The target is acyl-CoA-binding protein from Deinococcus.

Target sequence: MTSDIQAAFVRAQQDAQTLSKKPSNDVMLRLYALYKQGSGGDAGTERPGGFDFVGAAKYDAWDALRGKSTEDAQREYIELVRSLQAGS

Starting nanobody binder, numbered sequentially like the target: QVQLQESGGGLVQAGGSLRLSCAASGSLILMLGADWDRQAPGKQRELVATISLKGKTLYADSVKGRFTISRDNAKNTVYLQMNSLKPEDTAVYYCNAGLLDLGFTVRNYWGQGTQVTVSS

Co-folded model of the target and the binder:
């Protein structure tokens, strides 16, 4: 059910903070992107401009998931966190 | 706790070289981008160099061709190679970085600064 997935998504967010080993940089960006997509859907249309390199990195990771449903993003996030827990 | 730790400062003769390092301590973090700033006595802090996650760089005109910013993503460390140093480069050098943690917050952190003194 949608509420069951939402509860699992919130739980996975808490569990991610207790991982014992650092995920790779790509996995950390993917976790961030799935979190943003699962929480609020597609990124906005305004990419940070100029020399805001940190903002651009955040936006580009999130925007790469444009079109993915919030439910699919939540499921993928949950699965990724569970995979990381099993490998630690 | 996440901290940025600068190292590599010191006293050097004009024309010499130093390499500054800035390492992010703490677990479960990714450095999205980083800057080196400097502040000489009686002057405002100025940007020296900046580097993006993918390695894109920008330099102040006063250091172009002499300074190189780089990063080691595996170590979450940013470097500033300073060549052909001049007395005008004397300053406290500060590292600043945007760090992503697994709480999904991106925060900017500053190091405590490292003194570079260039004698003539």
């Amino acid at each position: 059910m949608t509420s069951d997935i939402q509860a699992a998504f919130v739980r996975a967010q808490q569990d991610a903070q207790t991982l014992s080993k650092k995920p790779s940089n790509d996995v950390m960006l993917r976790l961030y992107a799935l979190y943003k997509q699962g929480s609020g859907g597609d990124a906005g249309t305004e990419r940070p401009g100029g020399f805001d390199f940190v903002g651009a990195a955040k936006y580009d990771a999130w925007d790469a998931l444009r079109g993915k449903s919030t439910e699919d993003a939540q499921r993928e996030y949950i699965e990724l966190v569970r995979s990381l827990q099993a490998g630690s | 706790q996440v901290q940025l730790q600068e190292s590599g400062g010191g006293l050097v003769q004009a024309g010499g070289s130093l390499r500054l390092s800035c390492a992010a301590s703490g677990s479960l973090i990714l450095m999205l981008g980083a800057d080196w700033d400097r502040q000489a006595p009686g002057k405002q802090r100025e940007l020296v160099a900046t580097i993006s996650l993918k390695g894109k760089t920008l330099y102040a005109d006063s250091v172009k061709g002499r300074f190189t910013i780089s990063r080691d993503n595996a170590k979450n460390t940013v470097y500033l190679q300073m060549n052909s140093l001049k007395p005008e480069d004397t300053a406290v050098y500060y590292c600043n970085a945007g760090l992503l943690d697994l709480g999904f917050t991106v925060r900017n952190y500053w190091g405590q600064g490292t003194q570079v003194t260039v004698s003539s």

All structures and binding effects here are computed predictions, not measurements.

## Trial 1: L28W

Q: Would the L28W variant be a stronger or a weaker candidate for binding the target?

A: Stronger, the prediction suggests. In the binder's CDR1 loop, Leu28 rests against target Lys21 and Lys22. The larger tryptophan keeps both contacts, reaches Ser20 and hydrogen-bonds to the Lys21 backbone, which plausibly explains the gain. This variant becomes the template, the best design so far, on which the next replacement is made.

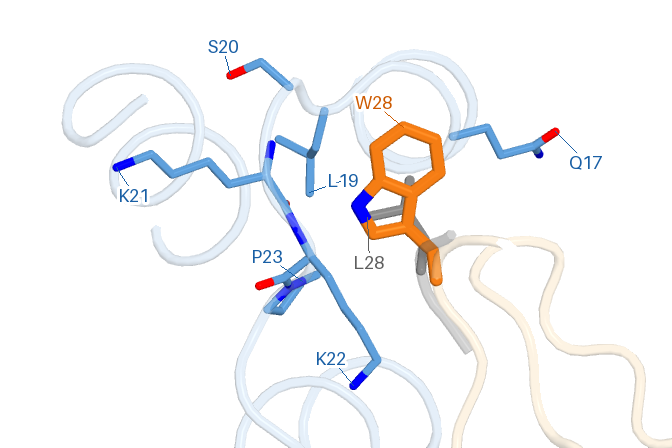
L28W, with the old side chain gray, the new one orange and target residues, including Ser20, Lys21 and Lys22, blue. Throughout, dashed lines are the polar contacts of just the one model drawn; the discussion ignores those that don't recur across predictions.

## Trial 2: K56R

Q: Does binding survive K56R intact?

A: Yes, it is predicted to stay about the same. At this CDR2 position, lysine and arginine both lay a long, positively charged side chain against target Phe53. The template keeps Lys56.

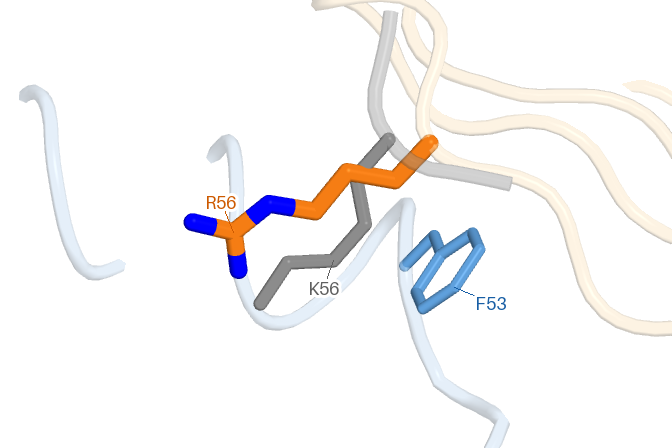
K56R beside target Phe53.

## Trial 3: L58K

Q: Could L58K weaken the interaction with the target?

A: Unlikely; it is expected to stay similar. Like the CDR2 leucine, lysine touches target Phe51 and Phe53. It adds a hydrogen bond to the target's Gly50 backbone, and binder Thr50 gains contact with target Phe51, but these bring no clear benefit. Leu58 stays.

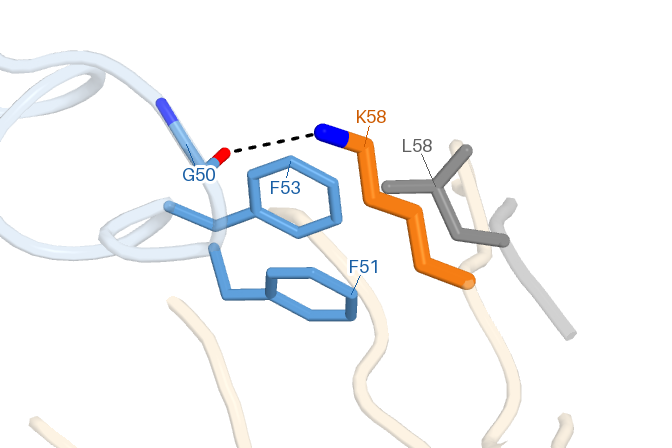
L58K with target Gly50, Phe51 and Phe53.

## Trial 4: G33F

Q: Is G33F harmful or helpful to the complex with the target?

A: Very harmful, by prediction. Gly33 in CDR1 only grazes target Val54, and with phenylalanine the binder cannot be placed reliably on the target. There may be no room for a ring here, so the template keeps glycine.

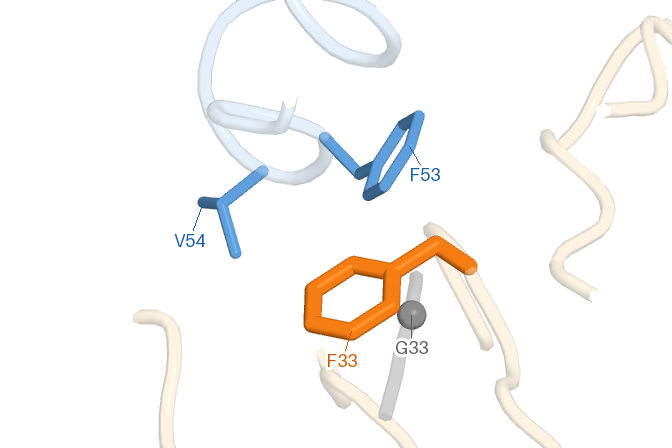
G33F near target Phe53 and Val54.

## Trial 5: L100F

Q: True or false: with L100F, the binder no longer binds the target as well as the template.

A: True, it is predicted to bind far less well. Leu100 in CDR3 sits against target Tyr32. Phenylalanine is also hydrophobic, but yields no dependable model of the complex, perhaps because its broad, rigid ring does not fit. Leu100 is retained.

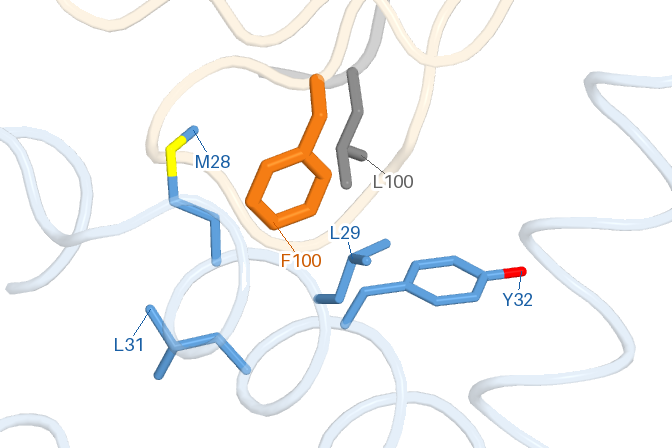
L100F with target Met28, Leu29 and Tyr32.

## Trial 6: G33Q

Q: Tighter or looser binding after G33Q?

A: Much looser, as computed. Where glycine lies just within reach of target Val54, glutamine leaves the binding arrangement uncertain. A flexible polar side chain fails as the aromatic one does, suggesting that size is the obstacle. Gly33 stays.

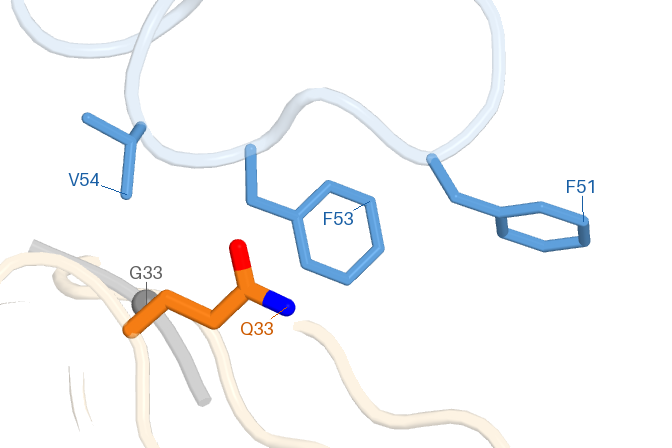
G33Q near target Phe51, Phe53 and Val54.

## Trial 7: F104V

Q: Would the F104V variant be a stronger or a weaker candidate for binding the target?

A: Stronger, by prediction. Phe104 in CDR3 contacts target Gln13, Leu31, Tyr35 and Tyr77. Valine gives up Gln13 and Tyr77 but gains target Tyr32, as does binder Val106. A smaller side chain may let the loop settle better against these helices. F104V joins the template.

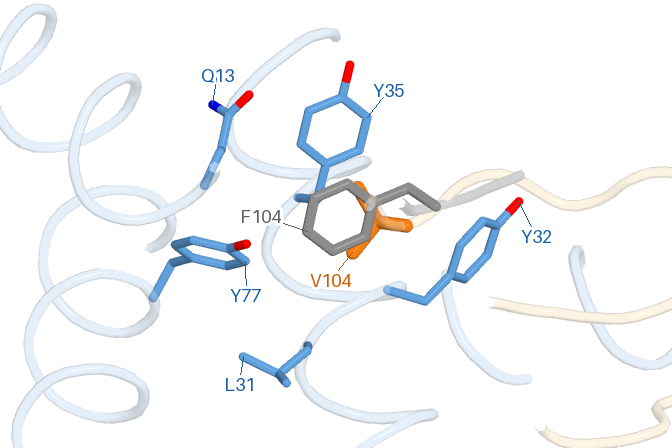
F104V among target Gln13, Leu31, Tyr32, Tyr35 and Tyr77.

## Trial 8: L30F

Q: Does binding survive L30F intact?

A: No, predicted binding weakens sharply. Leu30 in CDR1 meets target Asn25, Met28 and Leu29, whereas phenylalanine keeps only the first two. Binder Trp28 gains target Leu19, but binder Leu32 loses target Ala57 and Lys58, and binder Leu53 loses target Leu29. The ring seems to push its neighbours out of place. Leu30 remains.

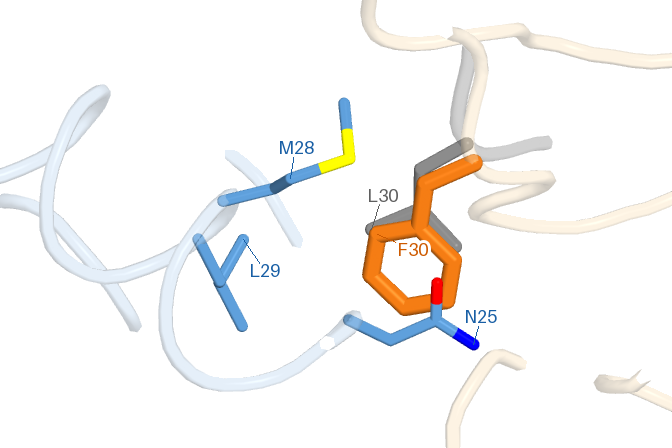
L30F with target Asn25, Met28 and Leu29.

## Trial 9: G33I

Q: Could G33I weaken the interaction with the target?

A: Yes, a large loss is predicted. Replacing the glycine beside target Val54 again gives no trustworthy complex. Branched isoleucine may crowd the site, or the binder may need a backbone shape that favors glycine. The template is unchanged.

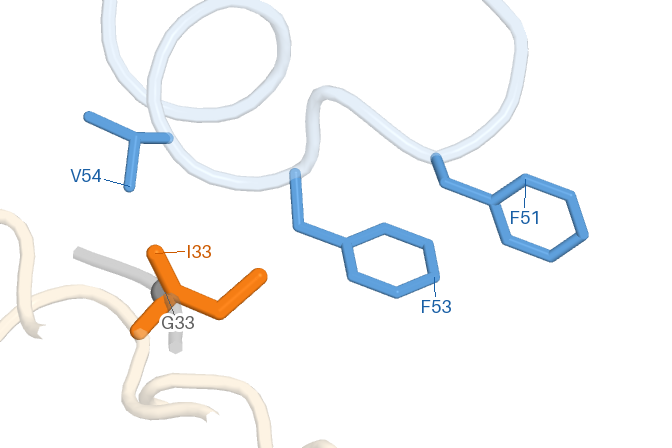
G33I near target Phe51, Phe53 and Val54.

## Trial 10: L53F

Q: Is L53F harmful or helpful to the complex with the target?

A: Harmful, as modelled. Leu53 in CDR2 bridges target Leu29 and Ala57, while phenylalanine touches only Leu29. A flat ring seems less suited to the space between these aliphatic side chains. Leu53 stays.

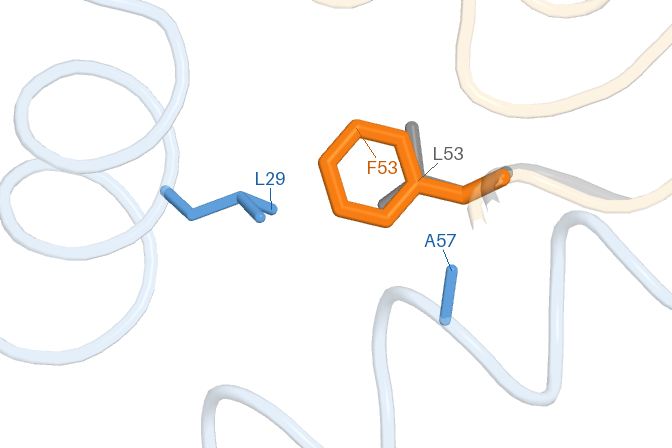
L53F with target Leu29 and Ala57.

## Trial 11: L53W

Q: True or false: with L53W, the binder no longer binds the target as well as the template.

A: True, it is expected to bind less well. Tryptophan keeps target Leu29 and reaches Asn25, and binder Leu32 also gains target Leu29. However, both binder residues lose target Ala57. Both aromatic replacements at position 53 give up that contact, which suggests it matters. The template keeps leucine.

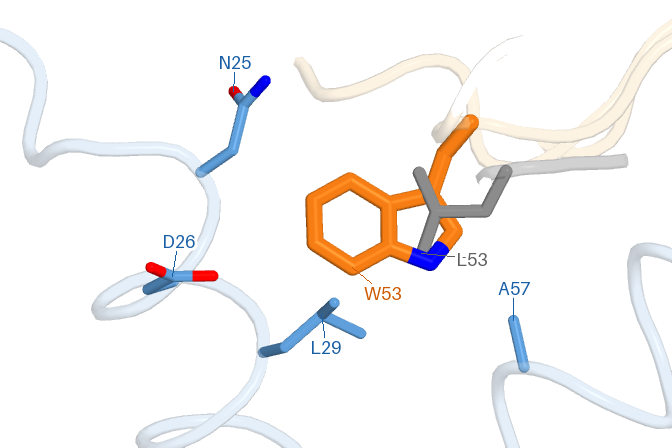
L53W with target Asn25, Leu29 and Ala57.

## Trial 12: I29V

Q: Tighter or looser binding after I29V?

A: Tighter, the prediction says. At this CDR1 position, isoleucine and the smaller valine both merely brush target Lys22 and Met28, and binder Leu32 loses its contact with target Lys58. The contacts do not explain the gain. I29V enters the template.

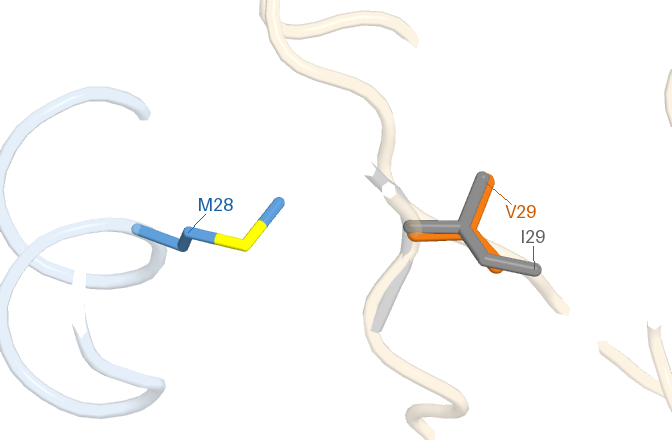
I29V near target Met28.

## Trial 13: V104N

Q: Would the V104N variant be a stronger or a weaker candidate for binding the target?

A: Stronger, as computed. Asparagine keeps valine's contacts with target Tyr32 and Tyr35, drops Leu31 and hydrogen-bonds to Tyr77. A compact amide probably suits a site that offers a tyrosine hydroxyl. Elsewhere, binder Leu32 regains target Lys58 and binder Leu102 gains target Gln17, while binder Leu100 loses target Met28. V104N is carried forward.

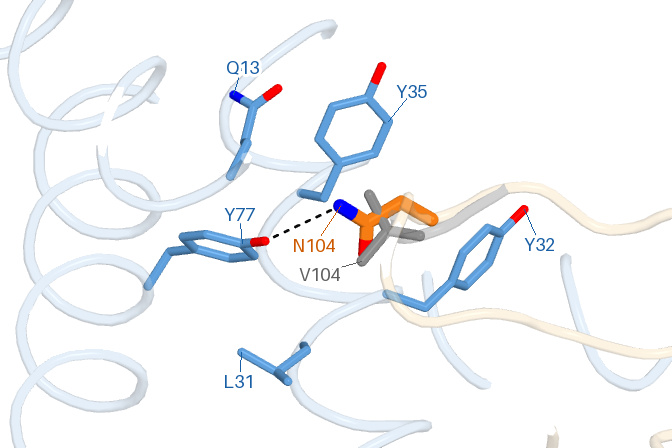
V104N among target Leu31, Tyr32, Tyr35 and Tyr77.

## Trial 14: S52G

Q: Does binding survive S52G intact?

A: Yes, essentially intact in the prediction. Ser52 in CDR2 leans on target Phe53, which glycine hardly reaches, so this small contact appears to contribute little. The template keeps serine.

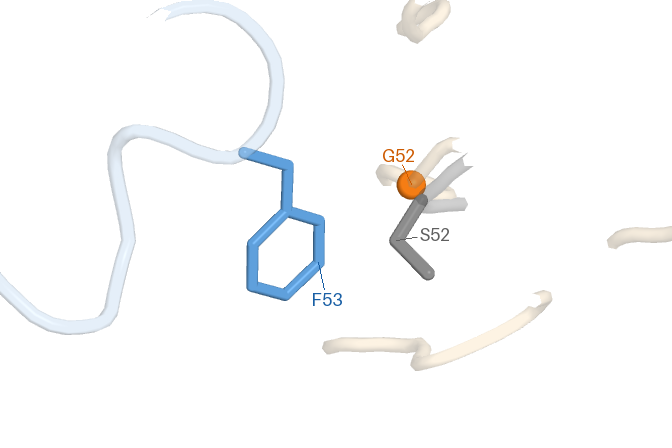
S52G beside target Phe53.

## Trial 15: D101Y

Q: Could D101Y weaken the interaction with the target?

A: Yes, it is predicted to weaken it greatly. Both aspartate and tyrosine only skim target Met28, but neighbouring CDR3 contacts change. Binder Leu102 loses target Gln17, binder Asn104 trades packing against target Tyr32 for Tyr77, and binder Leu100 gains target Met28. Asp101, which stays, may help hold the loop's shape.

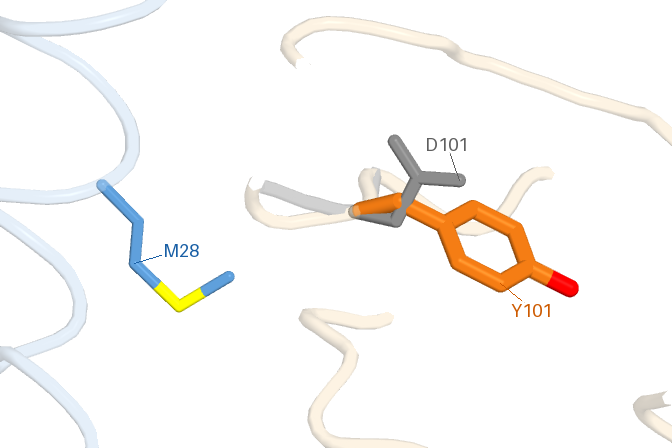
D101Y near target Met28.

## Trial 16: L100I

Q: Is L100I harmful or helpful to the complex with the target?

A: Very harmful, as modelled. Binder Leu100 now touches target Leu29 and Tyr32, but isoleucine keeps only Tyr32. Binder Val106 gains that tyrosine while binder Asn104 loses it, and binder Leu32 loses target Lys58. Leucine and isoleucine are the same size, so branching nearer the backbone is the likely problem. Leu100 stays.

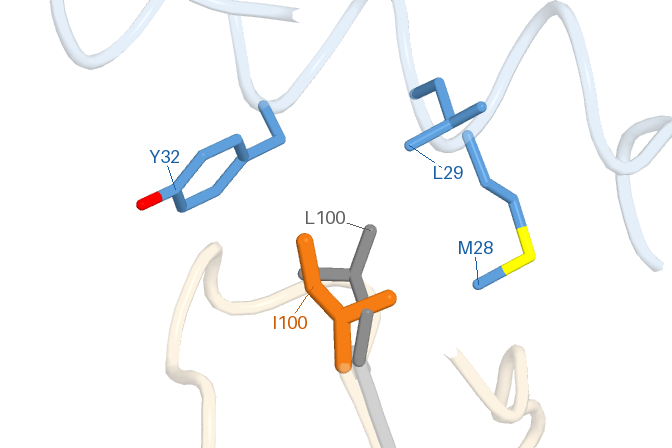
L100I with target Met28, Leu29 and Tyr32.

## Trial 17: W28M

Q: True or false: with W28M, the binder no longer binds the target as well as the template.

A: False; it is predicted to bind about as well. Binder Trp28 now lies along the target loop from Leu19 to Lys22. Methionine covers all of this but Leu19, and binder Leu100 loses target Leu29. A long, flexible side chain apparently can stand in for the ring. The template keeps Trp28.

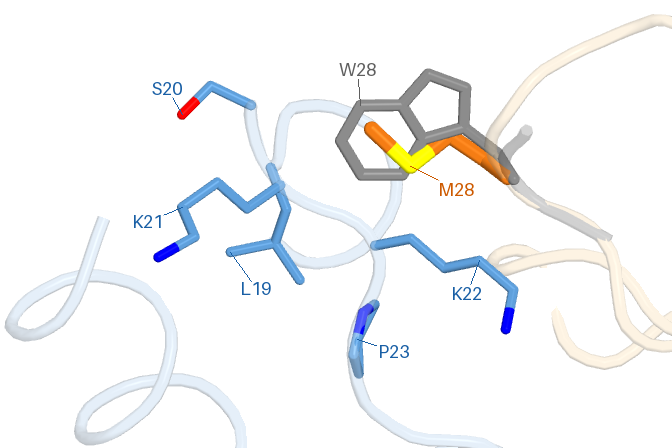
W28M with target Leu19, Ser20, Lys21 and Lys22.

## Trial 18: L53I

Q: Tighter or looser binding after L53I?

A: Neither, really, by prediction. Isoleucine loses leucine's contact with target Leu29 but holds Ala57, the reverse of the aromatic replacements. This supports Ala57 as the more important partner. Leu53 is retained.

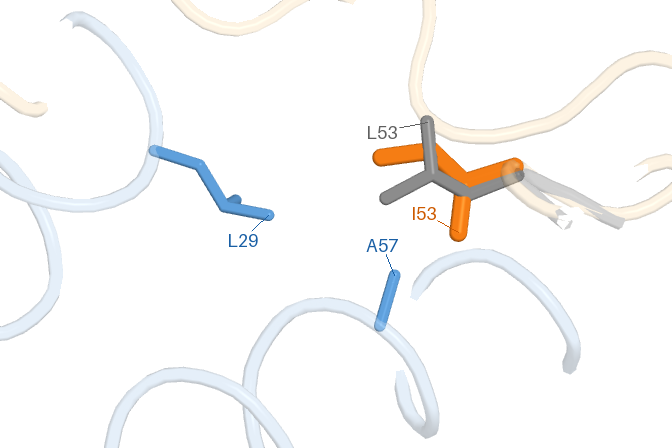
L53I with target Leu29 and Ala57.

## Trial 19: D101I

Q: Would the D101I variant be a stronger or a weaker candidate for binding the target?

A: Weaker, the prediction suggests. Aspartate grazes target Met28, while isoleucine makes no lasting target contact. As with tyrosine, binder Leu100 gains target Met28, and binder Leu102 and Asn104 lose target Gln17 and Tyr32, respectively. The repeated pattern suggests that Asp101 supports the loop, and it stays.

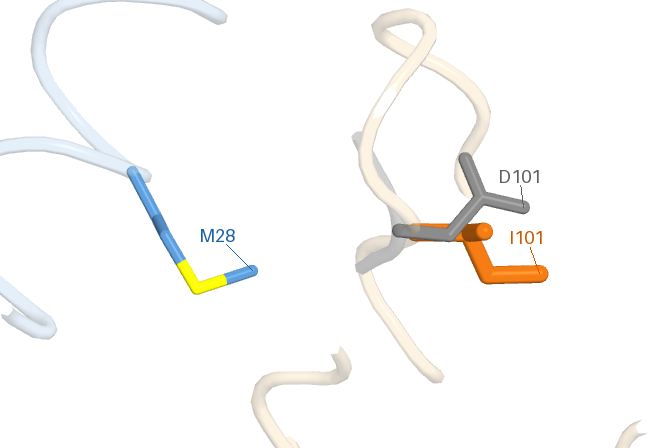
D101I near target Met28.

## The resulting design

The best design carries L28W, I29V and F104N, the last reached through valine. It is predicted to bind far better than the starting design, with a confidently modelled interface.

Final sequence: QVQLQESGGGLVQAGGSLRLSCAASGSWVLMLGADWDRQAPGKQRELVATISLKGKTLYADSVKGRFTISRDNAKNTVYLQMNSLKPEDTAVYYCNAGLLDLGNTVRNYWGQGTQVTVSS

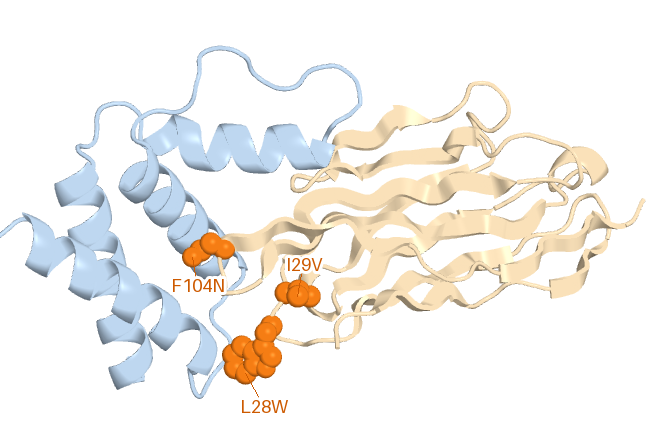
The final complex, with the target pale blue, the binder pale orange and side chains that differ from the start as orange spheres.

## What this target wants from a binder

In CDR1, the predictions favor tryptophan or methionine at position 28, along the target's loop from Ser20 to Lys22, and valine over isoleucine at 29. Binder Leu30 and Leu32 supply aliphatic contacts around target Leu29 and Ala57, respectively, though Leu32 is untested.

In CDR2, they favor leucine or isoleucine at 53, against target Ala57. Binder positions 52, 56 and 58, around target Phe53, each tolerate the one replacement tried.

In CDR3, they favor leucine at 100, against target Tyr32, and a compact asparagine at 104 that hydrogen-bonds to target Tyr77. Binder Leu102 and Val106, also untested, complete the hydrophobic contacts.

The predictions argue against aromatic rings at binder positions 30, 53 and 100, and against isoleucine at 100. They also favor keeping binder Gly33 and Asp101: both scarcely touch the target, yet every replacement tried there weakens predicted binding.